A glutamate on one of the target's helices sits amid the binding site, with small alanine and serine side chains for neighbours. The target is a PaREP1 family protein from Sulfolobaceae, possibly a single domain of it, and the binder is a 64-residue minibinder. All structures and effects described here come from computation, not from experiment.

Target sequence: MERDLLSVNEDYIYARIAEALSDGLLAIELFKRGFSRNSAGKAFSAVKALLSALVIKYNDKLVEIAKDEEERKWIMSKAHIVTTHSMKTLSMYLEKIGISVDTAVNLALDLHEYQYNGFEPDFSPYGKKDEVKNDMIKVINQIIQIIRQNFEIKDEEILRLKEKLKDGLEKFSKMN

Starting binder: MSSSSSSLADSIRRLLRLFLKFLDGDPDFKKEMKKKIEKSSGVKDPQYRRLVKKFLEFIKFVED

This is the structural model for those sequences.
């Protein structure tokens, strides 16, 4: 039973890390093709997948810092189902156990706003596409670093996906 | 014998192989990879289905 639960958590973590890396790569490819709002949506989705994996990996530590039984129950059963409004809460909890994701979360929320509002003057955090591209580069770098610091997945497919993302990001950052 | 019980990770791994071959990008492989990805859409796990949908949507963008 214990081995079966660990296998389920490991499978879930694998799937969410694969999703985060894949979304990062899709974000780059969509941006290059002129679909910058869809691109921002993929980057936002990548950070949500990454947070979900972190909540599952560090669940015991997160439960220990919960302020009351209601929060403990939420962390144990629902927090890995990451919603937009829970991202700042999860960032604060992860920081308390030494896992820094605040930069990634803040970038993701700005990109989520851009996905929906484009350059609308009263709502957009961005005035021009170069500002979106800069934050896209930063958030994908954050995703790569957080995965490296927190997860050791040795599968050939994950390693290849990481390499494609790193190479794609390097090339993307050089395009003007 | 025809199909083993696959873990979610095994299913994702197979899907990633198809997508990586699509990204490596020989035109002869693109139609075959799209077809194989479409056949895999019967797997129920929400995490798997989300990736399939994203990959098929991306392939459609590239085709247009």
């Amino acid at each position: 039973m214990e081995r079966d639960l660990l296998s389920v958590n490991e499978d879930y973590i694998y799937a969410r890390i694969a999703e985060a890396l894949s979304d990062g790569l899709l974000a780059i490819e969509l941006f290059k093709r002129g679909f910058s709002r869809n691109s921002a949506g993929k980057a936002f989705s990548a950070v949500k997948a990454l947070l979900s994996a972190l909540v599952i990996k560090y669940n015991d530590k997160l439960v220990e810092i919960a302020k009351d039984e209601e929060e403990r129950k939420w962390i144990m059963s629902k927090a890995h189902i990451v919603t937009t409004h829970s991202m700042k809460t999860l960032s604060m909890y992860l920081e308390k156990i030494g896992i820094s994701v605040d930069t990634a979360v803040n970038l993701a929320l700005d990109l989520h706003e851009y996905q929906y509002n484009g350059f609308e003057p009263d709502f957009s955090p961005y005035g021009k596409k170069d500002e979106v591209k800069n934050d896209m580069i930063k958030v994908i770098n954050q995703i790569i670093q957080i995965i490296r610091q927190n997860f050791e997945i040795k599968d050939e497919e994950i390693l290849r996906l990481k390499e494609k993302l790193k190479d794609g990001l390097e090339k993307f950052s050089k395009m003007n | 014998m025809s199909s083993s019980s696959s873990s979610l990770a095994d299913s994702i791994r197979r899907l990633l192989r198809l997508f990586l071959k699509f990204l490596d990008g020989d035109p002869d492989f693109k139609k075959e990879m799209k077809k194989k990805i479409e056949k895999s859409s019967g797997v129920k796990d929400p995490q798997y289905r989300r990736l399939v949908k994203k990959f098929l949507e991306f392939i459609k963008f590239v085709e247009d």

That glutamate is the target's Glu19. In the starting design, binder helix 3 passes over it and continues to the target's Leu26, Leu30 and Phe35. Binder helix 1 runs from the target's Asp11 and Tyr14 to a second patch around Glu157, Arg160, Leu161 and Lys164. Each trial mutates the current lead, initially the starting design.

## Trial 1: positions 13, 20 and 58

Glutamate in place of Arg13, proline in place of Leu20 and alanine in place of Phe58 bring a steep predicted decline in affinity. The variant cannot be placed reliably, so only the old contacts offer clues. Arg13 forms salt bridges with the target's Asp155 and Glu157, which would repel glutamate. Proline probably disrupts helix 1, and alanine gives up the ring that covers the target's Leu26 and Leu30. Any of these could be responsible.

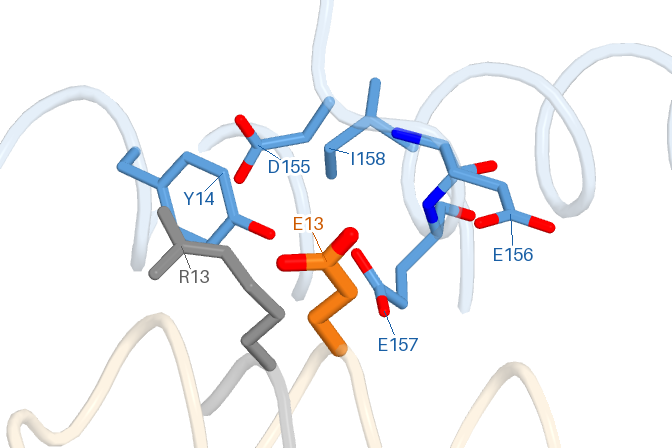
Glutamate in place of Arg13, laid onto the earlier pose near Asp155 and Glu157, with the old side chain gray, the new one orange and target residues blue. Throughout, dashed lines are the polar contacts of just the one model drawn; some don't hold up in repeat predictions, and the text doesn't count them.

## Trial 2: positions 17, 52 and 61

With lysine in place of Arg17, alanine in place of Val52 and lysine in place of Phe61, the binder is predicted to bind more tightly. Lys17 still lies against the target's Glu157, though without the salt bridge. Lys61 keeps the contacts with the target's Leu30 and Phe35, presumably through its hydrocarbon stem. Position 52 stays off the interface, while binder Leu16 gains the target's Ala18. These shifts do not clearly explain the gain. All three mutations carry forward as the current lead.

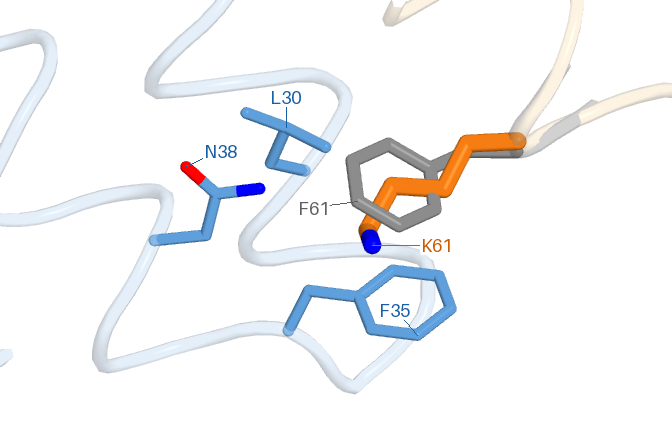
Lysine in place of Phe61, beside the target's Leu30, Phe35 and Asn38.

## Trial 3: positions 16 and 58

The variant with tyrosine in place of Leu16 and isoleucine in place of Phe58 is expected to bind far less strongly. No dependable complex emerges. In the current lead, Leu16 fits among the target's Ala18, Glu157 and Leu161, where tyrosine may be too bulky. The shorter, branched isoleucine may also cover the target's Leu26 and Leu30 poorly.

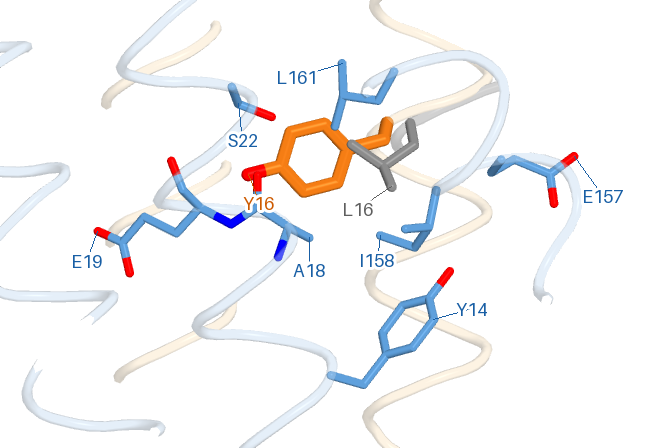
Tyrosine in place of Leu16, laid onto the earlier pose among the target's Ala18, Glu157 and Leu161.

## Trial 4: positions 7, 12 and 38

Proline in place of Ser7, valine in place of Ile12 and lysine in place of Glu38 give predicted binding equivalent to the current lead's. Valine, one carbon smaller, still rests on the target's Tyr14 and Ala15. Loop position 7 only grazes the target, and position 38, in helix 2, makes no lasting contact. Binder Ala9 gains a backbone hydrogen bond to the target's Asp11 and Lys61 leaves the target's Leu30, with no net effect.

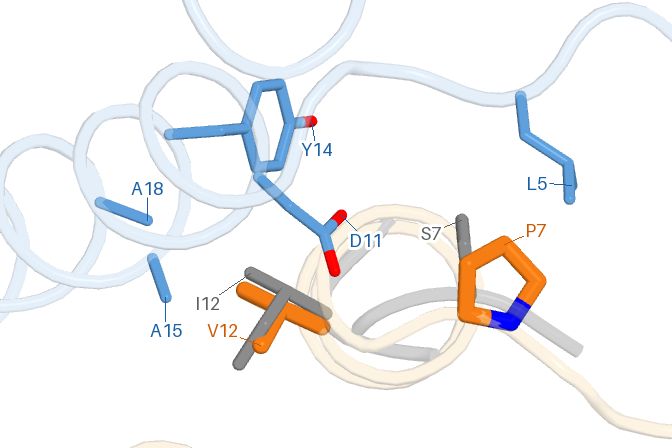
Valine in place of Ile12 and proline in place of Ser7, near the target's Leu5, Asp11, Tyr14 and Ala15.

## Trial 5: positions 10 and 42

The variant carrying glutamate in place of Asp10 and phenylalanine in place of Gly42 is modelled as preserving affinity. Neither position engages the target before or after, which probably explains why even a new aromatic ring matters little. Binder Leu20 loses touch with the target's Leu161 at no evident cost.

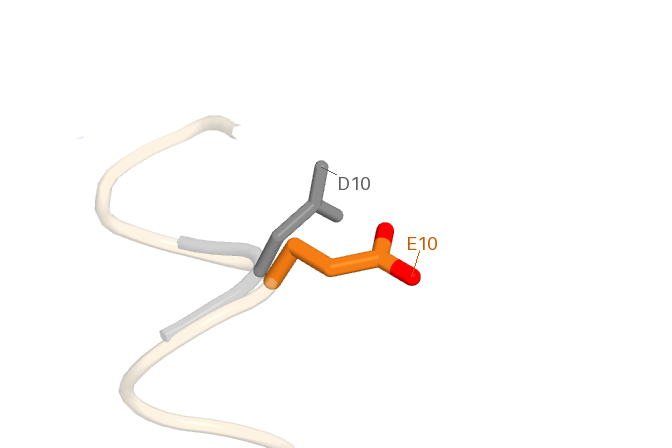
Glutamate in place of Asp10, with no target residue near enough to draw.

## Trial 6: positions 20 and 24

With asparagine in place of Leu20 and glutamine in place of Asp24, the binder's predicted grip is much worse. Leu20 lies against the target's Leu161 and the long side chains of Arg160 and Lys164, while Asp24 pairs with both positive charges. Asn20 instead hydrogen-bonds to the target's Glu157, and Gln24 holds nothing steadily. The new hydrogen bonds seem a poor trade for nonpolar packing and charge pairing together.

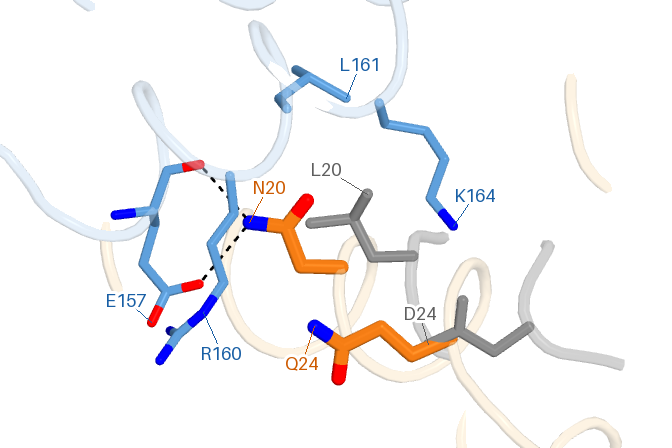
Asparagine in place of Leu20 and glutamine in place of Asp24, by the target's Glu157, Arg160, Leu161 and Lys164.

## Trial 7: positions 8, 19 and 20

Tryptophan in place of Leu8, leucine in place of Phe19 and glutamine in place of Leu20 produce a decline in computed affinity. Trp8 trades the target's Ala15 for Tyr14, and Leu19 keeps the target's Leu26 while adding Ser22. Gln20 hydrogen-bonds to the target's Glu157 and retains Leu161 and Lys164, but both it and binder Asp24 lose Arg160. That loosening is a plausible cause, though no mutation is isolated.

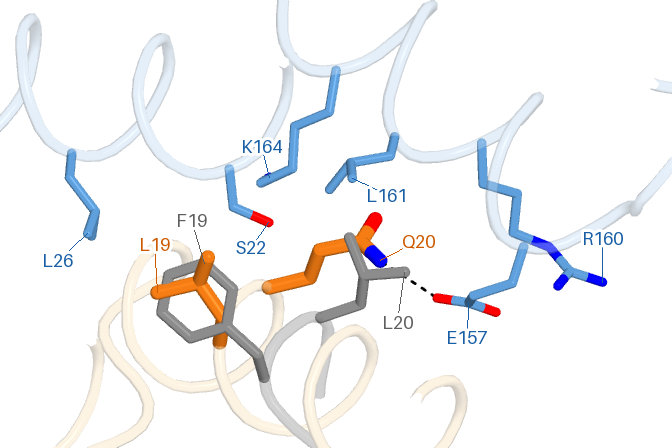
Glutamine in place of Leu20 and leucine in place of Phe19, with the target's Ser22, Leu26, Glu157, Arg160, Leu161 and Lys164.

## Trial 8: positions 12 and 57

With valine in place of Ile12 and aspartate in place of Glu57, the modelled binder holds on about as tightly. Valine again preserves the packing on the target's Tyr14 and Ala15, suggesting that isoleucine's extra carbon is dispensable. Neither acid at position 57 has a steady partner on the target.

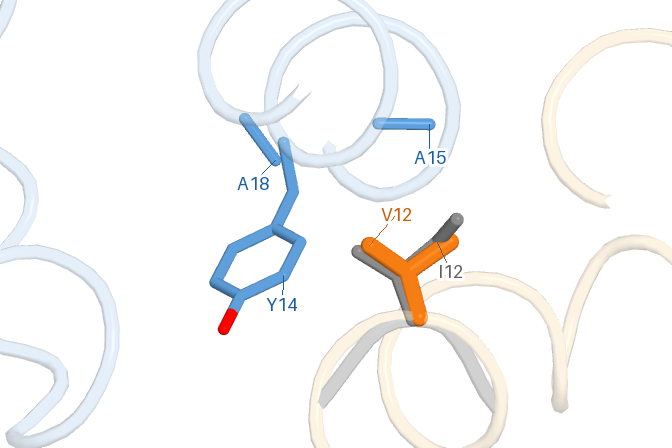
Valine in place of Ile12, against the target's Tyr14, Ala15 and Ala18.

## Trial 9: positions 20, 54 and 58

The variant with alanine in place of Leu20, serine in place of Lys54 and methionine in place of Phe58 is predicted to bind much less strongly. Ala20 only brushes the target's Arg160, and binder Asp24 loses its bridge to that residue. Lys54's salt bridges to the target's Glu19 and Asp23 and its hydrogen bond to Ser45 give way to a hydrogen bond from Ser54 to the target's Lys42. Met58 keeps the phenylalanine's partners and adds the target's Arg33, so the two shortened side chains are the likelier causes.

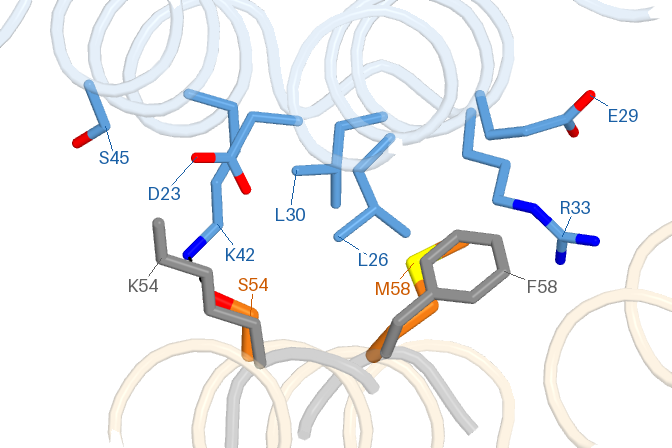
Methionine in place of Phe58 and serine in place of Lys54, near the target's Asp23, Leu26, Leu30, Arg33 and Lys42.

## Trial 10: positions 21 and 51

Aspartate in place of Lys21 and methionine in place of Leu51 give better predicted binding than the current lead. Lys21 has no steady partner, whereas Asp21 forms a salt bridge with the target's Arg160, which also gains a hydrogen bond to the backbone of binder Leu20. The longer, flexible Met51 keeps the target's Glu19 and reaches Ala18. Better charge matching and fuller packing may both contribute. The current lead now includes both mutations.

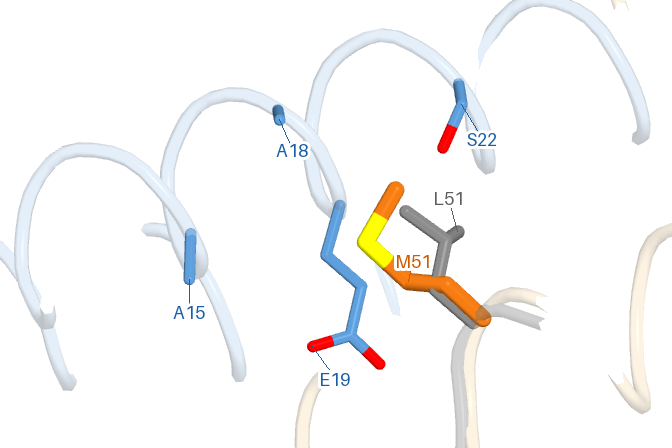
Methionine in place of Leu51, among the target's Ala15, Ala18, Glu19 and Ser22.

## Trial 11: positions 9, 20 and 24

The variant carrying methionine in place of Ala9, methionine in place of Leu20 and asparagine in place of Asp24 is computed to have sharply lower affinity. Met9 adds contact with the target's Glu10. Met20 keeps leucine's packing partners but loses the backbone hydrogen bond to the target's Arg160. Neutral Asn24 replaces the salt bridges to the target's Arg160 and Lys164 with a hydrogen bond to Lys164. As in trial 6, the missing charge is a suspect, but position 20 also changes both times.

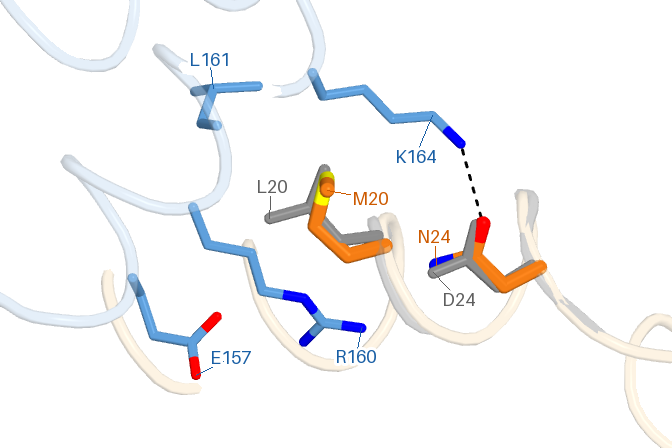
Methionine in place of Leu20 and asparagine in place of Asp24, facing the target's Arg160, Leu161 and Lys164.

## Trial 12: positions 7 and 35

With proline in place of Ser7 and glutamate in place of Lys35, the binder is expected to grip the target less well. Position 7 loses only a glancing touch on the target's Asp11, and position 35, in helix 2, has no steady target contact either way. The contacts leave the decline unexplained. Proline is tolerated in trial 4, which points tentatively to the charge reversal.

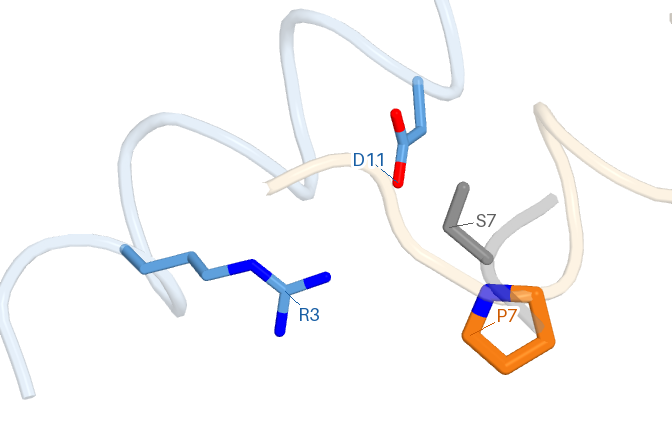
Proline in place of Ser7, near the target's Arg3 and Asp11.

## Trial 13: positions 9, 51 and 55

Phenylalanine in place of Ala9, tyrosine in place of Met51 and valine in place of Phe55 cause a large drop in predicted affinity. Phe9 keeps the target's Tyr14 but loses Asp11. Tyr51 hydrogen-bonds to the target's Ser22 but gives up Ala18, and Val55 falls short of the Ser22 and Leu26 that Phe55 covers. Binder Leu8 and Gln47 both lose the target's Ala15. The new rings may hold the helices away while valine leaves a gap.

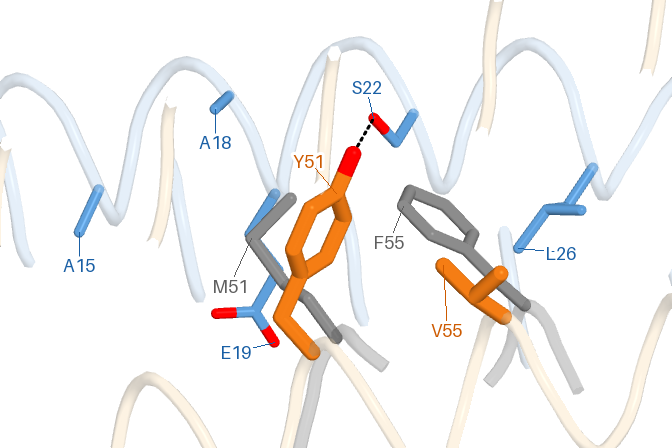
Tyrosine in place of Met51 and valine in place of Phe55, by the target's Ala18, Glu19, Ser22 and Leu26.

## Trial 14: positions 7, 9 and 47

With glutamine in place of Ser7, lysine in place of Ala9 and leucine in place of Gln47, predicted binding is about as tight as before. Gln7 stays clear of the target. Lys9 keeps alanine's contacts with the target's Asp11 and Tyr14, so a long side chain can fit here. Leu47 swaps the target's Tyr12 for Arg16, and binder Leu8 picks up Tyr12, apparently an even exchange.

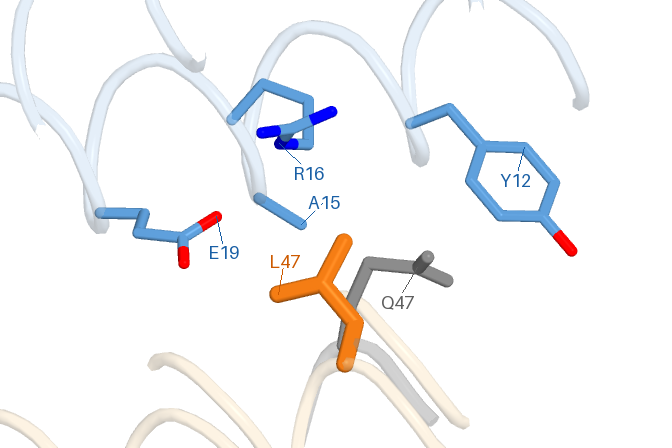
Leucine in place of Gln47, near the target's Tyr12, Ala15 and Arg16.

## Trial 15: positions 12 and 47

The variant with valine in place of Ile12 and leucine in place of Gln47 is expected to bind about as strongly as the current lead. Val12 retains the target's Tyr14 and Ala15, and Leu47 again lies on Ala15 and Arg16. Binder Leu8 shifts from the target's Asp11 to Tyr12, so this end of the interface seems to accommodate small rearrangements.

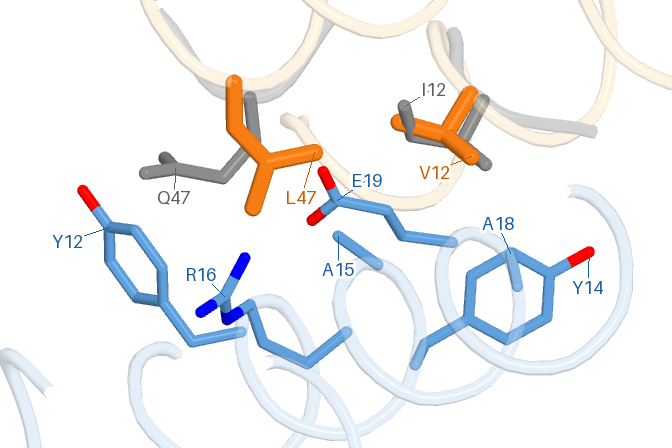
Leucine in place of Gln47 and valine in place of Ile12, around the target's Tyr12, Tyr14, Ala15 and Arg16.

## Trial 16: positions 7 and 47

Proline in place of Ser7 and leucine in place of Gln47 leave computed binding essentially unchanged. Leu47 keeps the target's Tyr12 and Ala15 and adds Arg16, without apparent benefit. Pro7 makes no lasting contact, and its tolerance here adds to the suspicion of Glu35 in trial 12.

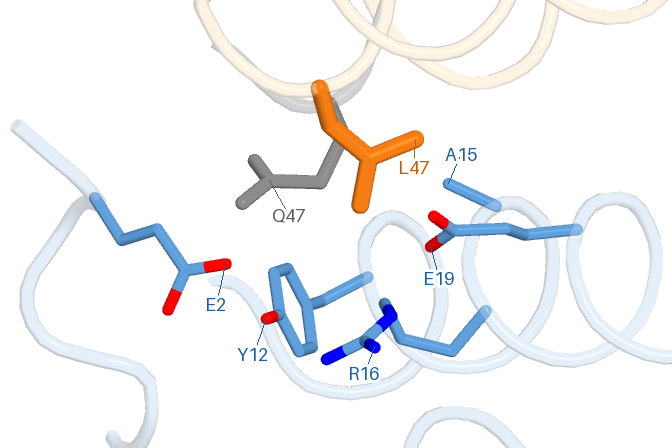
Leucine in place of Gln47, with the target's Tyr12, Ala15, Arg16 and Glu19.

## The final design and the target's preferences

The best design comes from trial 10. It carries Lys17, Asp21, Met51, Ala52 and Lys61, has a confidently modelled interface and is predicted to bind better than the start.

Final binder: MSSSSSSLADSIRRLLKLFLDFLDGDPDFKKEMKKKIEKSSGVKDPQYRRMAKKFLEFIKKVED

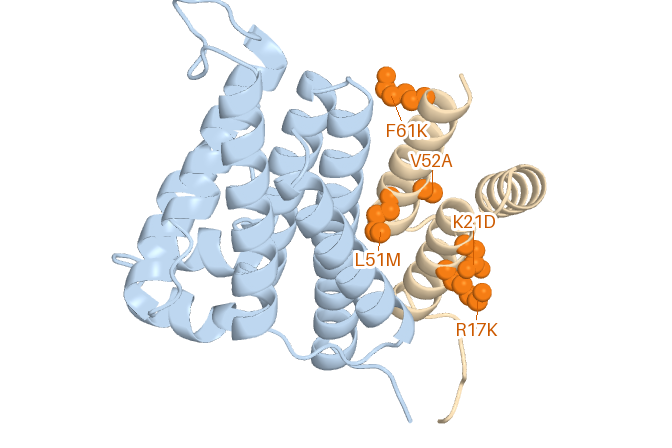
The final complex, with the target pale blue, the binder pale orange and side chains that differ from the start as orange spheres.

Because every trial combines mutations, preferences at single positions remain inferences. The predictions favor matched charges: acids at binder positions 21 and 24 for the target's Arg160, with 24 also reaching Lys164; Arg13 for the target's Asp155; and Lys54 for its Glu19 and Asp23. They also favor well-fitted nonpolar side chains: leucine at binder positions 16 and 20 against the target's Leu161, methionine at 51 over its Ala18, and phenylalanine at 55 and 58 over its Leu26.

Binder positions 7, 12 and 47 accept the substitutions tried, and position 61 can do without a ring. The predictions argue against replacing Leu20, neutralizing Asp24, shortening Lys54 or Phe55, putting tyrosine at 16 or 51, and introducing glutamate at 13 or, more tentatively, 35. Above all, they disfavor trading nonpolar packing or salt bridges for new hydrogen bonds.